# Nanobody replacements against an ArsR family regulator

The target is an ArsR family transcriptional regulator from Halobacteria, possibly a single domain of it: MATDLRLLTAMGNDTRYELLRRIANAGDGVCVCDLEAAVGVSQSAVSQALSRLYSAGLVTRRKEGSWRYYEPTETAAALLETLDDLRGSRA

The binder begins as this nanobody: DVQLVESGGGLVQPGGSLRLSCAASGRISSYFYRGWFRQAPGKAREFVVAINSGGSTYDAVSLEGRFTISRDNAKNTVYLQINSLRPEDTAVYYCASGFTGGRDRIREEENVNYWGQGTLVTVSS

The predicted pose of the binder on its target:
Amino acid sequence: MATDLRLLTAMGNDTRYELLRRIANAGDGVCVCDLEAAVGVSQSAVSQALSRLYSAGLVTRRKEGSWRYYEPTETAAALLETLDDLRGSRA
Amino acid sequence: DVQLVESGGGLVQPGGSLRLSCAASGRISSYFYRGWFRQAPGKAREFVVAINSGGSTYDAVSLEGRFTISRDNAKNTVYLQINSLRPEDTAVYYCASGFTGGRDRIREEENVNYWGQGTLVTVSS
């Protein structure tokens, strides 16, 4: 599991974790504009956070027209579900 | 240990409507999509429609919106409403669930984690 620390470090920030949760809960893809509106930090902070999540393998991205969309990876979904199980928040 | 069980298949006349149900026994991850594929006699299994964890729906463009998916989370069940049935809709309809990762992955049967046994829909003139 050579990537465990990279994954946990990428998730271990309030902004990155909030973005990851929003991307995963959307289920299909979330454009960067909706993410910027949701988290209340600067556009550059959102861009940097998404880049960190992407580099860690927690999200993928695609273009649709002129817009960029982000989606969770299977790794991210598995980690988030594990956290949900530990907190008992899924139902 | 999840089982998907389809119901509601049968014989219908062209132009009619039918609603299929897919109940899940056990827990399906909230990050998995739910969907339907079908296999006509002599053909490969093909994507019909899906609903993702966020509630967005996708259908095969060739089906022209005649197929609608919905879900009832309290009953752990998804439904497929089929309208304006045609003889070429005759097929075994399979319930499916799996991790999506995006629209294109939701359409590929290779990404399905759980399949139902199938329910036959016959549309006869």

The site on the target includes helical residues (R21, A24 to A26, and a face running from E74 to D85), loop residues (G27 to G29, T73) and strand residues (T60, R62, E64, E71, P72). Numbering is sequential along each chain rather than by an antibody scheme, and every replacement is in the binder. All structures and effects here are computed predictions, with nothing measured in a laboratory.

1. Binder T100, in CDR3, only grazes target G27. What follows from T to A at position 100? The replacement is predicted to be advantageous, and this candidate becomes the current lead. A100 has no lasting contact with the target, so the contacts do not explain the gain.

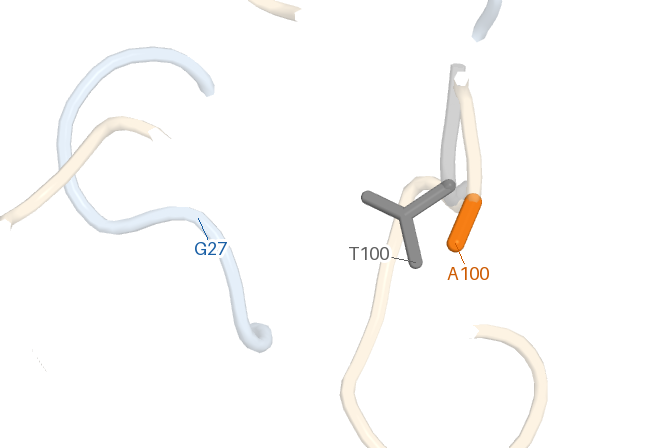
T to A at position 100 beside target G27, with the old side chain gray, the new one orange and target residues blue. Throughout, dashed lines are the polar contacts of just the one model drawn; the discussion ignores those that don't recur across predictions.

2. In CDR1, binder Y31 hydrogen-bonds to target R21 and D84 and rests against A24, A77, L80 and E81. How does I in its place fare, that is, Y to I at position 31? Predicted affinity decreases sharply, and the current lead stays. The candidate cannot be placed reliably on the target. Isoleucine is hydrophobic but lacks both the broad ring and the hydroxyl, which probably suit this partly polar patch.

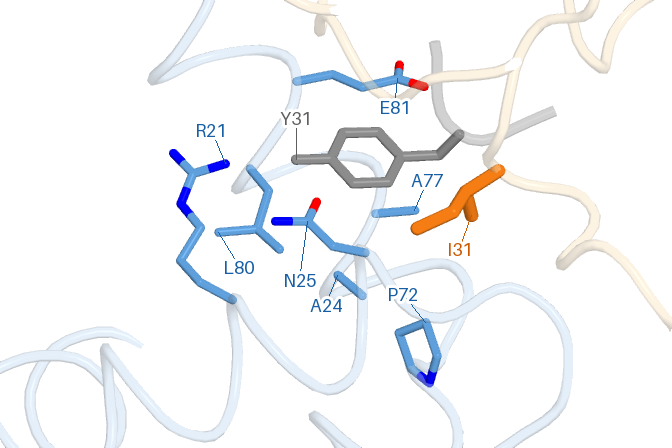
Y to I at position 31, among target R21, A24, A77, L80 and E81.

3. Binder G54, in CDR2, brushes target N25, A26 and G27, while binder D104, in CDR3, has no steady partner. What comes of G to P at position 54 with D to Y at position 104? The pair is predicted to boost binding, and both are carried forward. P54 sits against target G27, and Y104 lies against target R62 and E64, hydrogen-bonding to the latter, although binder Y58 loses its hydrogen bond to target D28. Proline may stiffen its loop while tyrosine adds contact surface, but their shares cannot be separated.

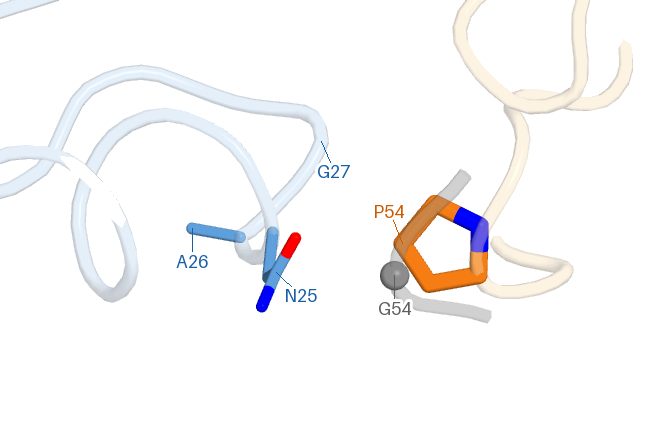
G to P at position 54, with target N25, A26 and G27.

4. Binder S30, in CDR1, hydrogen-bonds to target E81 through both backbone and side chain, and binder N113, in CDR3, skims target E74. What is the effect of S to R at position 30 with N to K at position 113? This candidate is expected to be a stronger binder and takes over as the current lead. R30 keeps the backbone bond and forms a salt bridge with target D84, whereas K113 finds no stable partner. Both add positive charge, which plausibly suits the acidic helix.

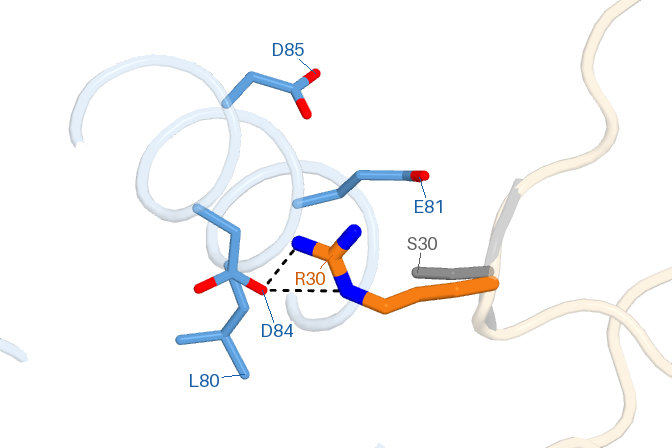
S to R at position 30, with target L80, E81, D84 and D85.

5. Binder G101, in CDR3, lightly touches target G27 to G29, E71 and P72. What happens with G to D at position 101? It is predicted to be severely damaging and is not kept. D101 presses against target E71, another acid, while binder Y31 loses its hydrogen bond to target D84 and binder Y104 stops packing against target R62. Charge repulsion probably compounds the difficulty of fitting a side chain here.

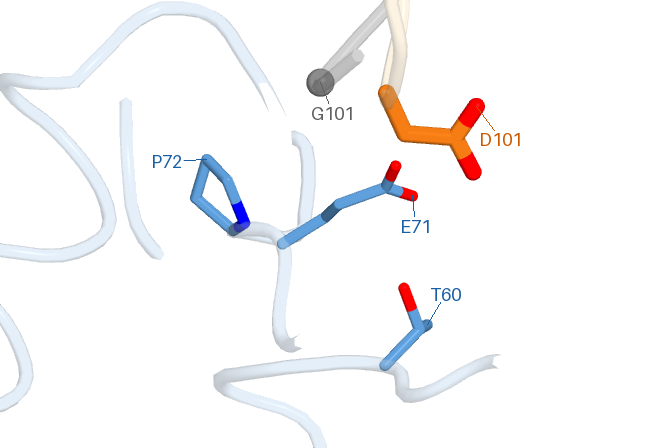
G to D at position 101, near target T60, E71 and P72.

6. Binder S29, in CDR1, hydrogen-bonds to target E81, and binder Y104 leans on target R62 and hydrogen-bonds to E64. Where do S to Y at position 29 and Y to D at position 104 take the design? The candidate is expected to be a much weaker binder, so the current lead stands. No dependable binding arrangement emerges. Tyrosine may crowd the helix, and aspartate may be unwelcome near target E64, but either could dominate.

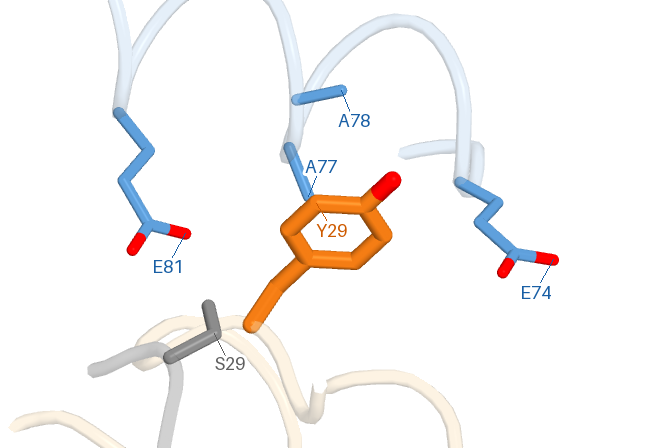
S to Y at position 29, with target E74, A77, A78 and E81.

7. Binder Y58, in CDR2, grazes target G27 and D28. Binder R103, in CDR3, holds target D28 through packing, a salt bridge and a backbone hydrogen bond, though it lies near the like-charged target R62. What about Y to G at position 58 with R to Y at position 103? Together they are predicted to diminish binding, and neither is retained. G58 makes no steady contact, and Y103 keeps the packing and backbone bond without the salt bridge. Binder Y104 also loses its hydrogen bond to target E64. These polar losses may outweigh any relief from repulsion.

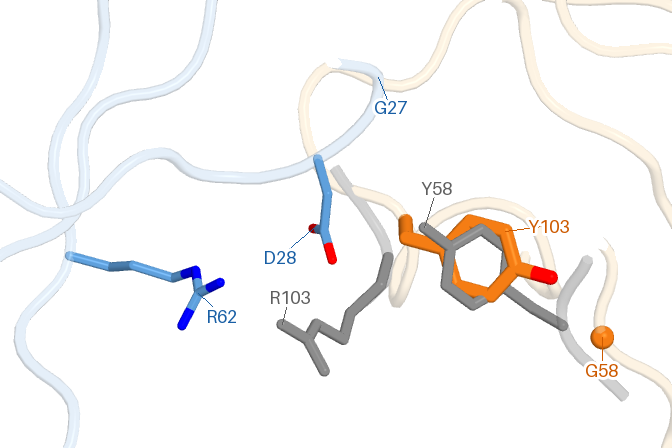
R to Y at position 103 and Y to G at position 58, with target G27, D28 and R62.

8. Binder Y31 still bonds to target R21 and D84 and nestles among A24, A77, L80 and E81. How does Y to L at position 31 compare? A large decrease in affinity is predicted, and tyrosine stays. As with isoleucine, the complex has no trustworthy geometry, suggesting that an aliphatic side chain cannot supply tyrosine's combination of shape and hydrogen bonding.

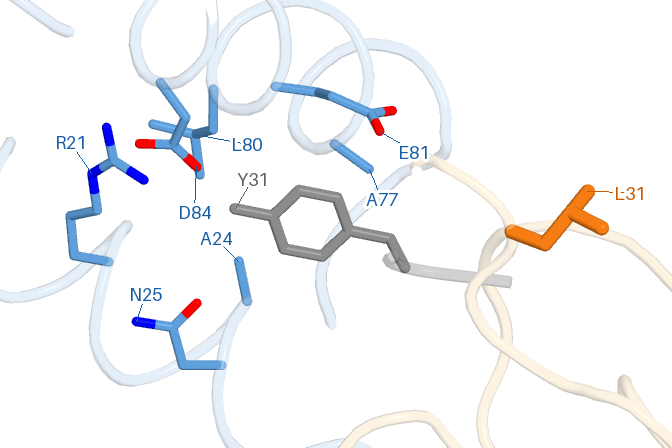
Y to L at position 31, laid onto the current lead's pose, with target R21, A24, A77, L80, E81 and D84.

9. Binder R30 has a salt bridge to target D84 and a backbone bond to E81, while binder F99, in CDR3, covers target P72, T73, E74 and A77. What results from R to Y at position 30 with F to Q at position 99? The combination is predicted to be very damaging and is set aside. Y30 instead meets target N25, and Q99 hydrogen-bonds to the backbone of target P72 and T73 while touching E74 and A77. Target D28 gains contacts with binder Y58 but loses its salt bridge to binder R103. The new bonds apparently cannot repay the lost charge pairing and hydrophobic cover.

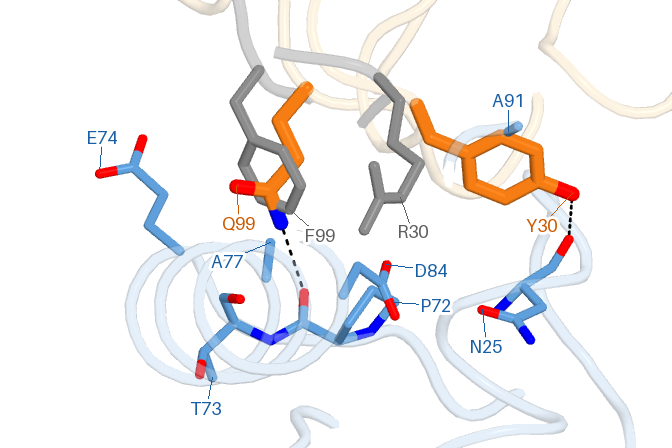
F to Q at position 99 and R to Y at position 30, with target N25, P72 to E74, A77 and D84.

10. In CDR1, binder R27 forms salt bridges with target E81 and D85, and binder S29 hydrogen-bonds to that same E81. What do R to G at position 27 and S to P at position 29 do? They are predicted to diminish binding greatly, leaving the current lead in place. G27 has no persistent contact, and P29 scarcely reaches target E81. The likely cause is the loss of polar partners for the acidic helix, perhaps with a change in loop shape.

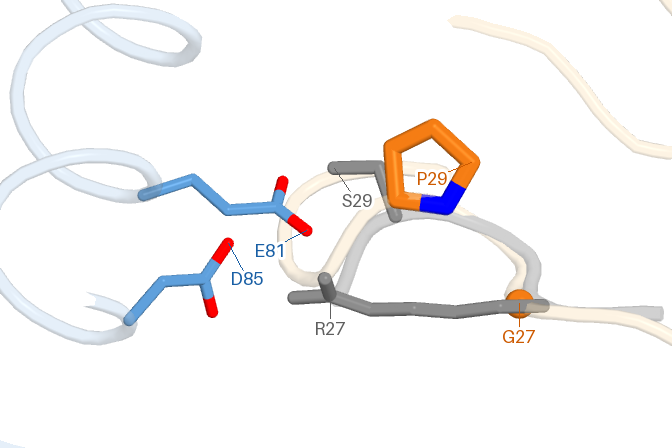
R to G at position 27 and S to P at position 29, with target E81 and D85.

11. Binder G101 and G102 both skim target G27 to G29 and E71, and the former also brushes P72. How does the interface respond to G to R at position 101 with G to S at position 102? Predicted affinity decreases steeply, and both glycines remain. R101 bonds to the backbone of target A24 and A26 and lies against E71 and P72, while S102 grazes target R62 and E71. However, binder Y31 loses its bond to target R21, and CDR2 loses packing against target A26 and G27. Added bulk may displace the neighboring loops.

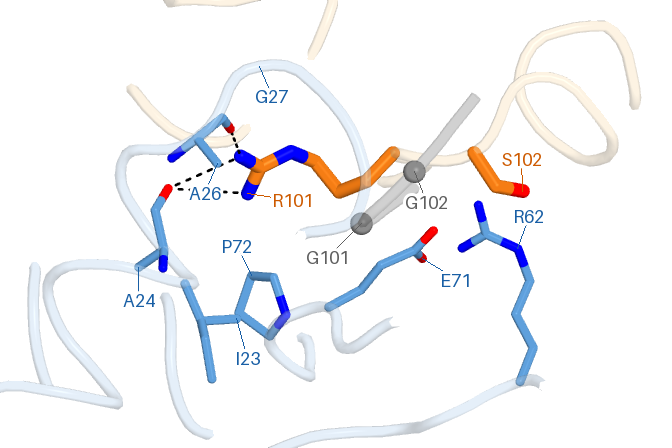
G to R at position 101 and G to S at position 102, with target A24, A26, R62, E71 and P72.

12. Binder F32, in CDR1, just reaches target E74, and binder Y104 engages target R62 and E64. What is expected of F to Y at position 32 with Y to D at position 104? The prediction is for a weaker binder, and the current lead is unchanged. Y32 still only brushes target E74, D104 has no steady partner, and binder R103 loses its backbone bond to target D28. Removing the ring at 104 is a plausible cause, though it is not tested alone.

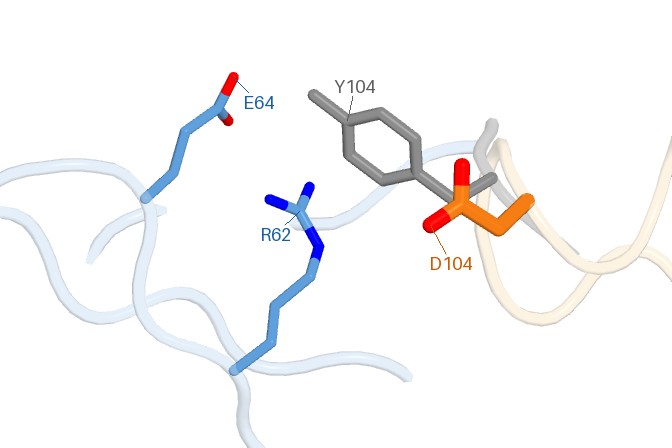
Y to D at position 104, with target R62 and E64.

13. Binder G102 lightly contacts target G27 to G29 and E71, and binder R103 pairs with target D28. What follows G to N at position 102 with R to Y at position 103? This pair is predicted to be damaging and is dropped. N102 packs and hydrogen-bonds with target E71, but Y103 retains only the backbone bond to target D28, and binder R27 stops packing against target E81. The added bond may be worth less than the lost salt bridge and packing.

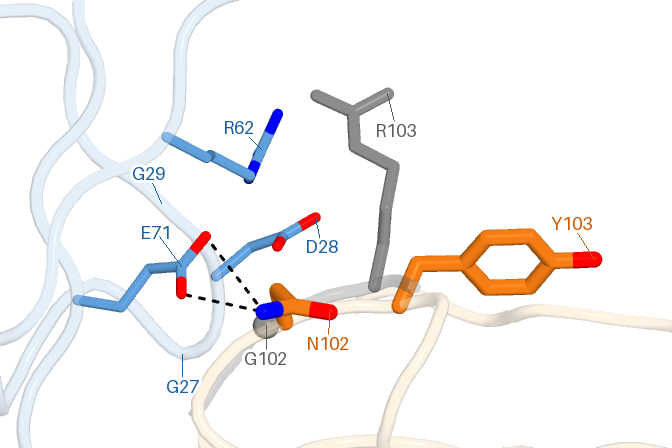
G to N at position 102 and R to Y at position 103, with target G27 to G29, R62 and E71.

14. In CDR2, binder N52 rests on target G27 and hydrogen-bonds to its backbone, while binder Y58 skims target G27 and D28. How do N to T at position 52 and Y to K at position 58 fare? A far weaker binder is expected, so neither goes forward. T52 hardly meets target G27, and K58 finds no lasting partner. Binder R103 loses its backbone bond to target D28, and binder Y104 its hold on target R62 and E64. Threonine may be too short for asparagine's bond, and an altered CDR2 may unsettle CDR3.

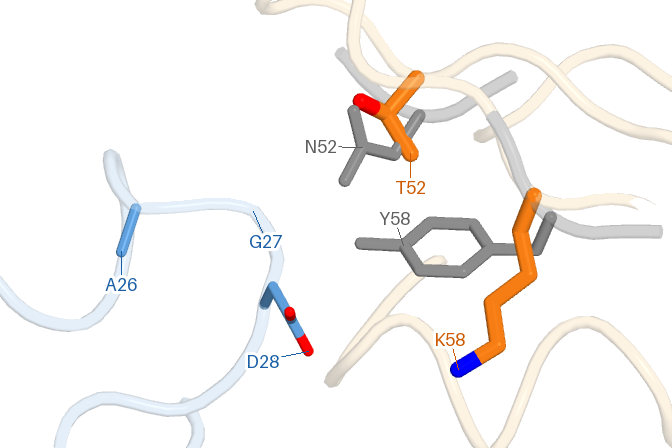
N to T at position 52 and Y to K at position 58, with target A26, G27 and D28.

15. Binder P54 lies against target A26 and G27. What does P to R at position 54 bring? Predicted affinity decreases, and proline is kept. R54 packs against target A26 but no longer G27. A compact, rigid ring probably fits this turn better than a long, flexible side chain.

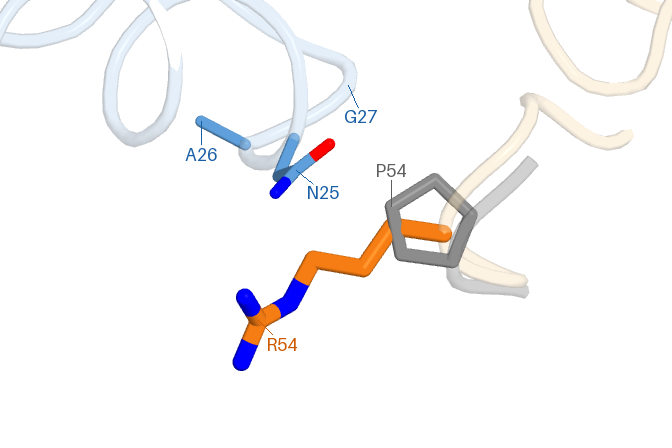
P to R at position 54, with target N25, A26 and G27.

16. Binder F32 grazes target E74, and binder F99 spans target P72, T73, E74 and A77. What comes of F to Y at position 32 with F to L at position 99? Predicted affinity increases, making this candidate the current lead. Y32 now packs and hydrogen-bonds with target E74, while L99 covers target P72 to E74. Elsewhere, binder Y58 and A100 gain contacts with target D28 and G27, respectively, as binder R30 and R103 lose backbone bonds and binder P54 some packing. Since Y32 makes no such bond in candidate 12, the smaller leucine may let it settle closer.

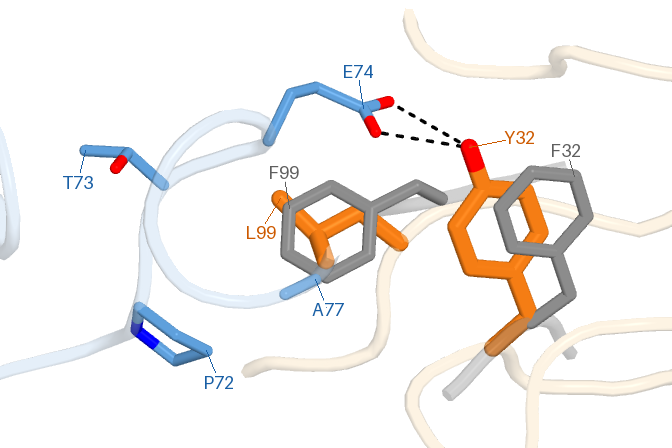
F to L at position 99 and F to Y at position 32, with target P72, T73, E74 and A77.

17. Binder G101 brushes target G27 to G29 and E71, and binder R103 now only grazes target D28. What happens with G to N at position 101 and R to K at position 103? The replacements are predicted to diminish binding and are not adopted. N101 touches target E71 and bonds through its backbone to target R62, as K103 does to target D28. Despite some regained contacts elsewhere, binder R105 loses its hydrogen bond to target T60 and its packing against E71. A side chain at 101 may again disturb the fit, although lysine could contribute.

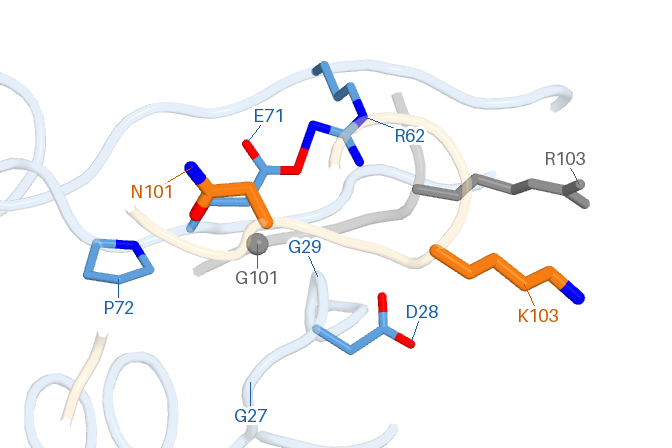
G to N at position 101 and R to K at position 103, with target D28, R62, E71 and P72.

Candidate 16 is the best overall and is expected to be a far stronger binder than the starting nanobody. It carries the new residues R30, Y32, P54, L99, A100, Y104 and K113: DVQLVESGGGLVQPGGSLRLSCAASGRISRYYYRGWFRQAPGKAREFVVAINSPGSTYDAVSLEGRFTISRDNAKNTVYLQINSLRPEDTAVYYCASGLAGGRYRIREEENVKYWGQGTLVTVSS

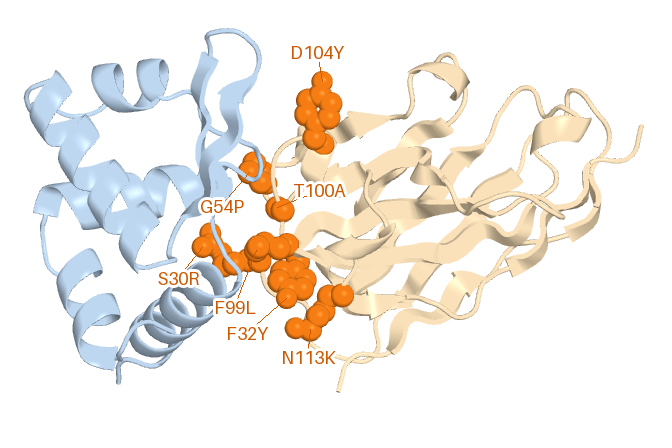
The final complex, with the target pale blue, the binder pale orange and side chains that differ from the start as orange spheres.

The predictions favor a binder with tyrosine at 31, packing against the target helices and hydrogen-bonding to target R21 and D84. Around it, they favor partners for the acidic helix: arginines at 27 and 30 for target E81, D84 and D85, and hydroxyls at 29 and 32 for target E81 and E74. Tyrosine at 32 is favored alongside hydrophobic leucine at 99. Binder N52, a compact P54 and Y58 suit the target's A26 to D28 turn, while binder Y104 and R105 meet the strands.

Small residues are preferred at binder positions 100 to 102. The predictions argue against aliphatic replacements at 31, arginine at 54 and side chains at 101, with an acid there clearly disfavored on its own. They also disfavor combinations that strip CDR1 of its salt bridges or remove the ring at 104.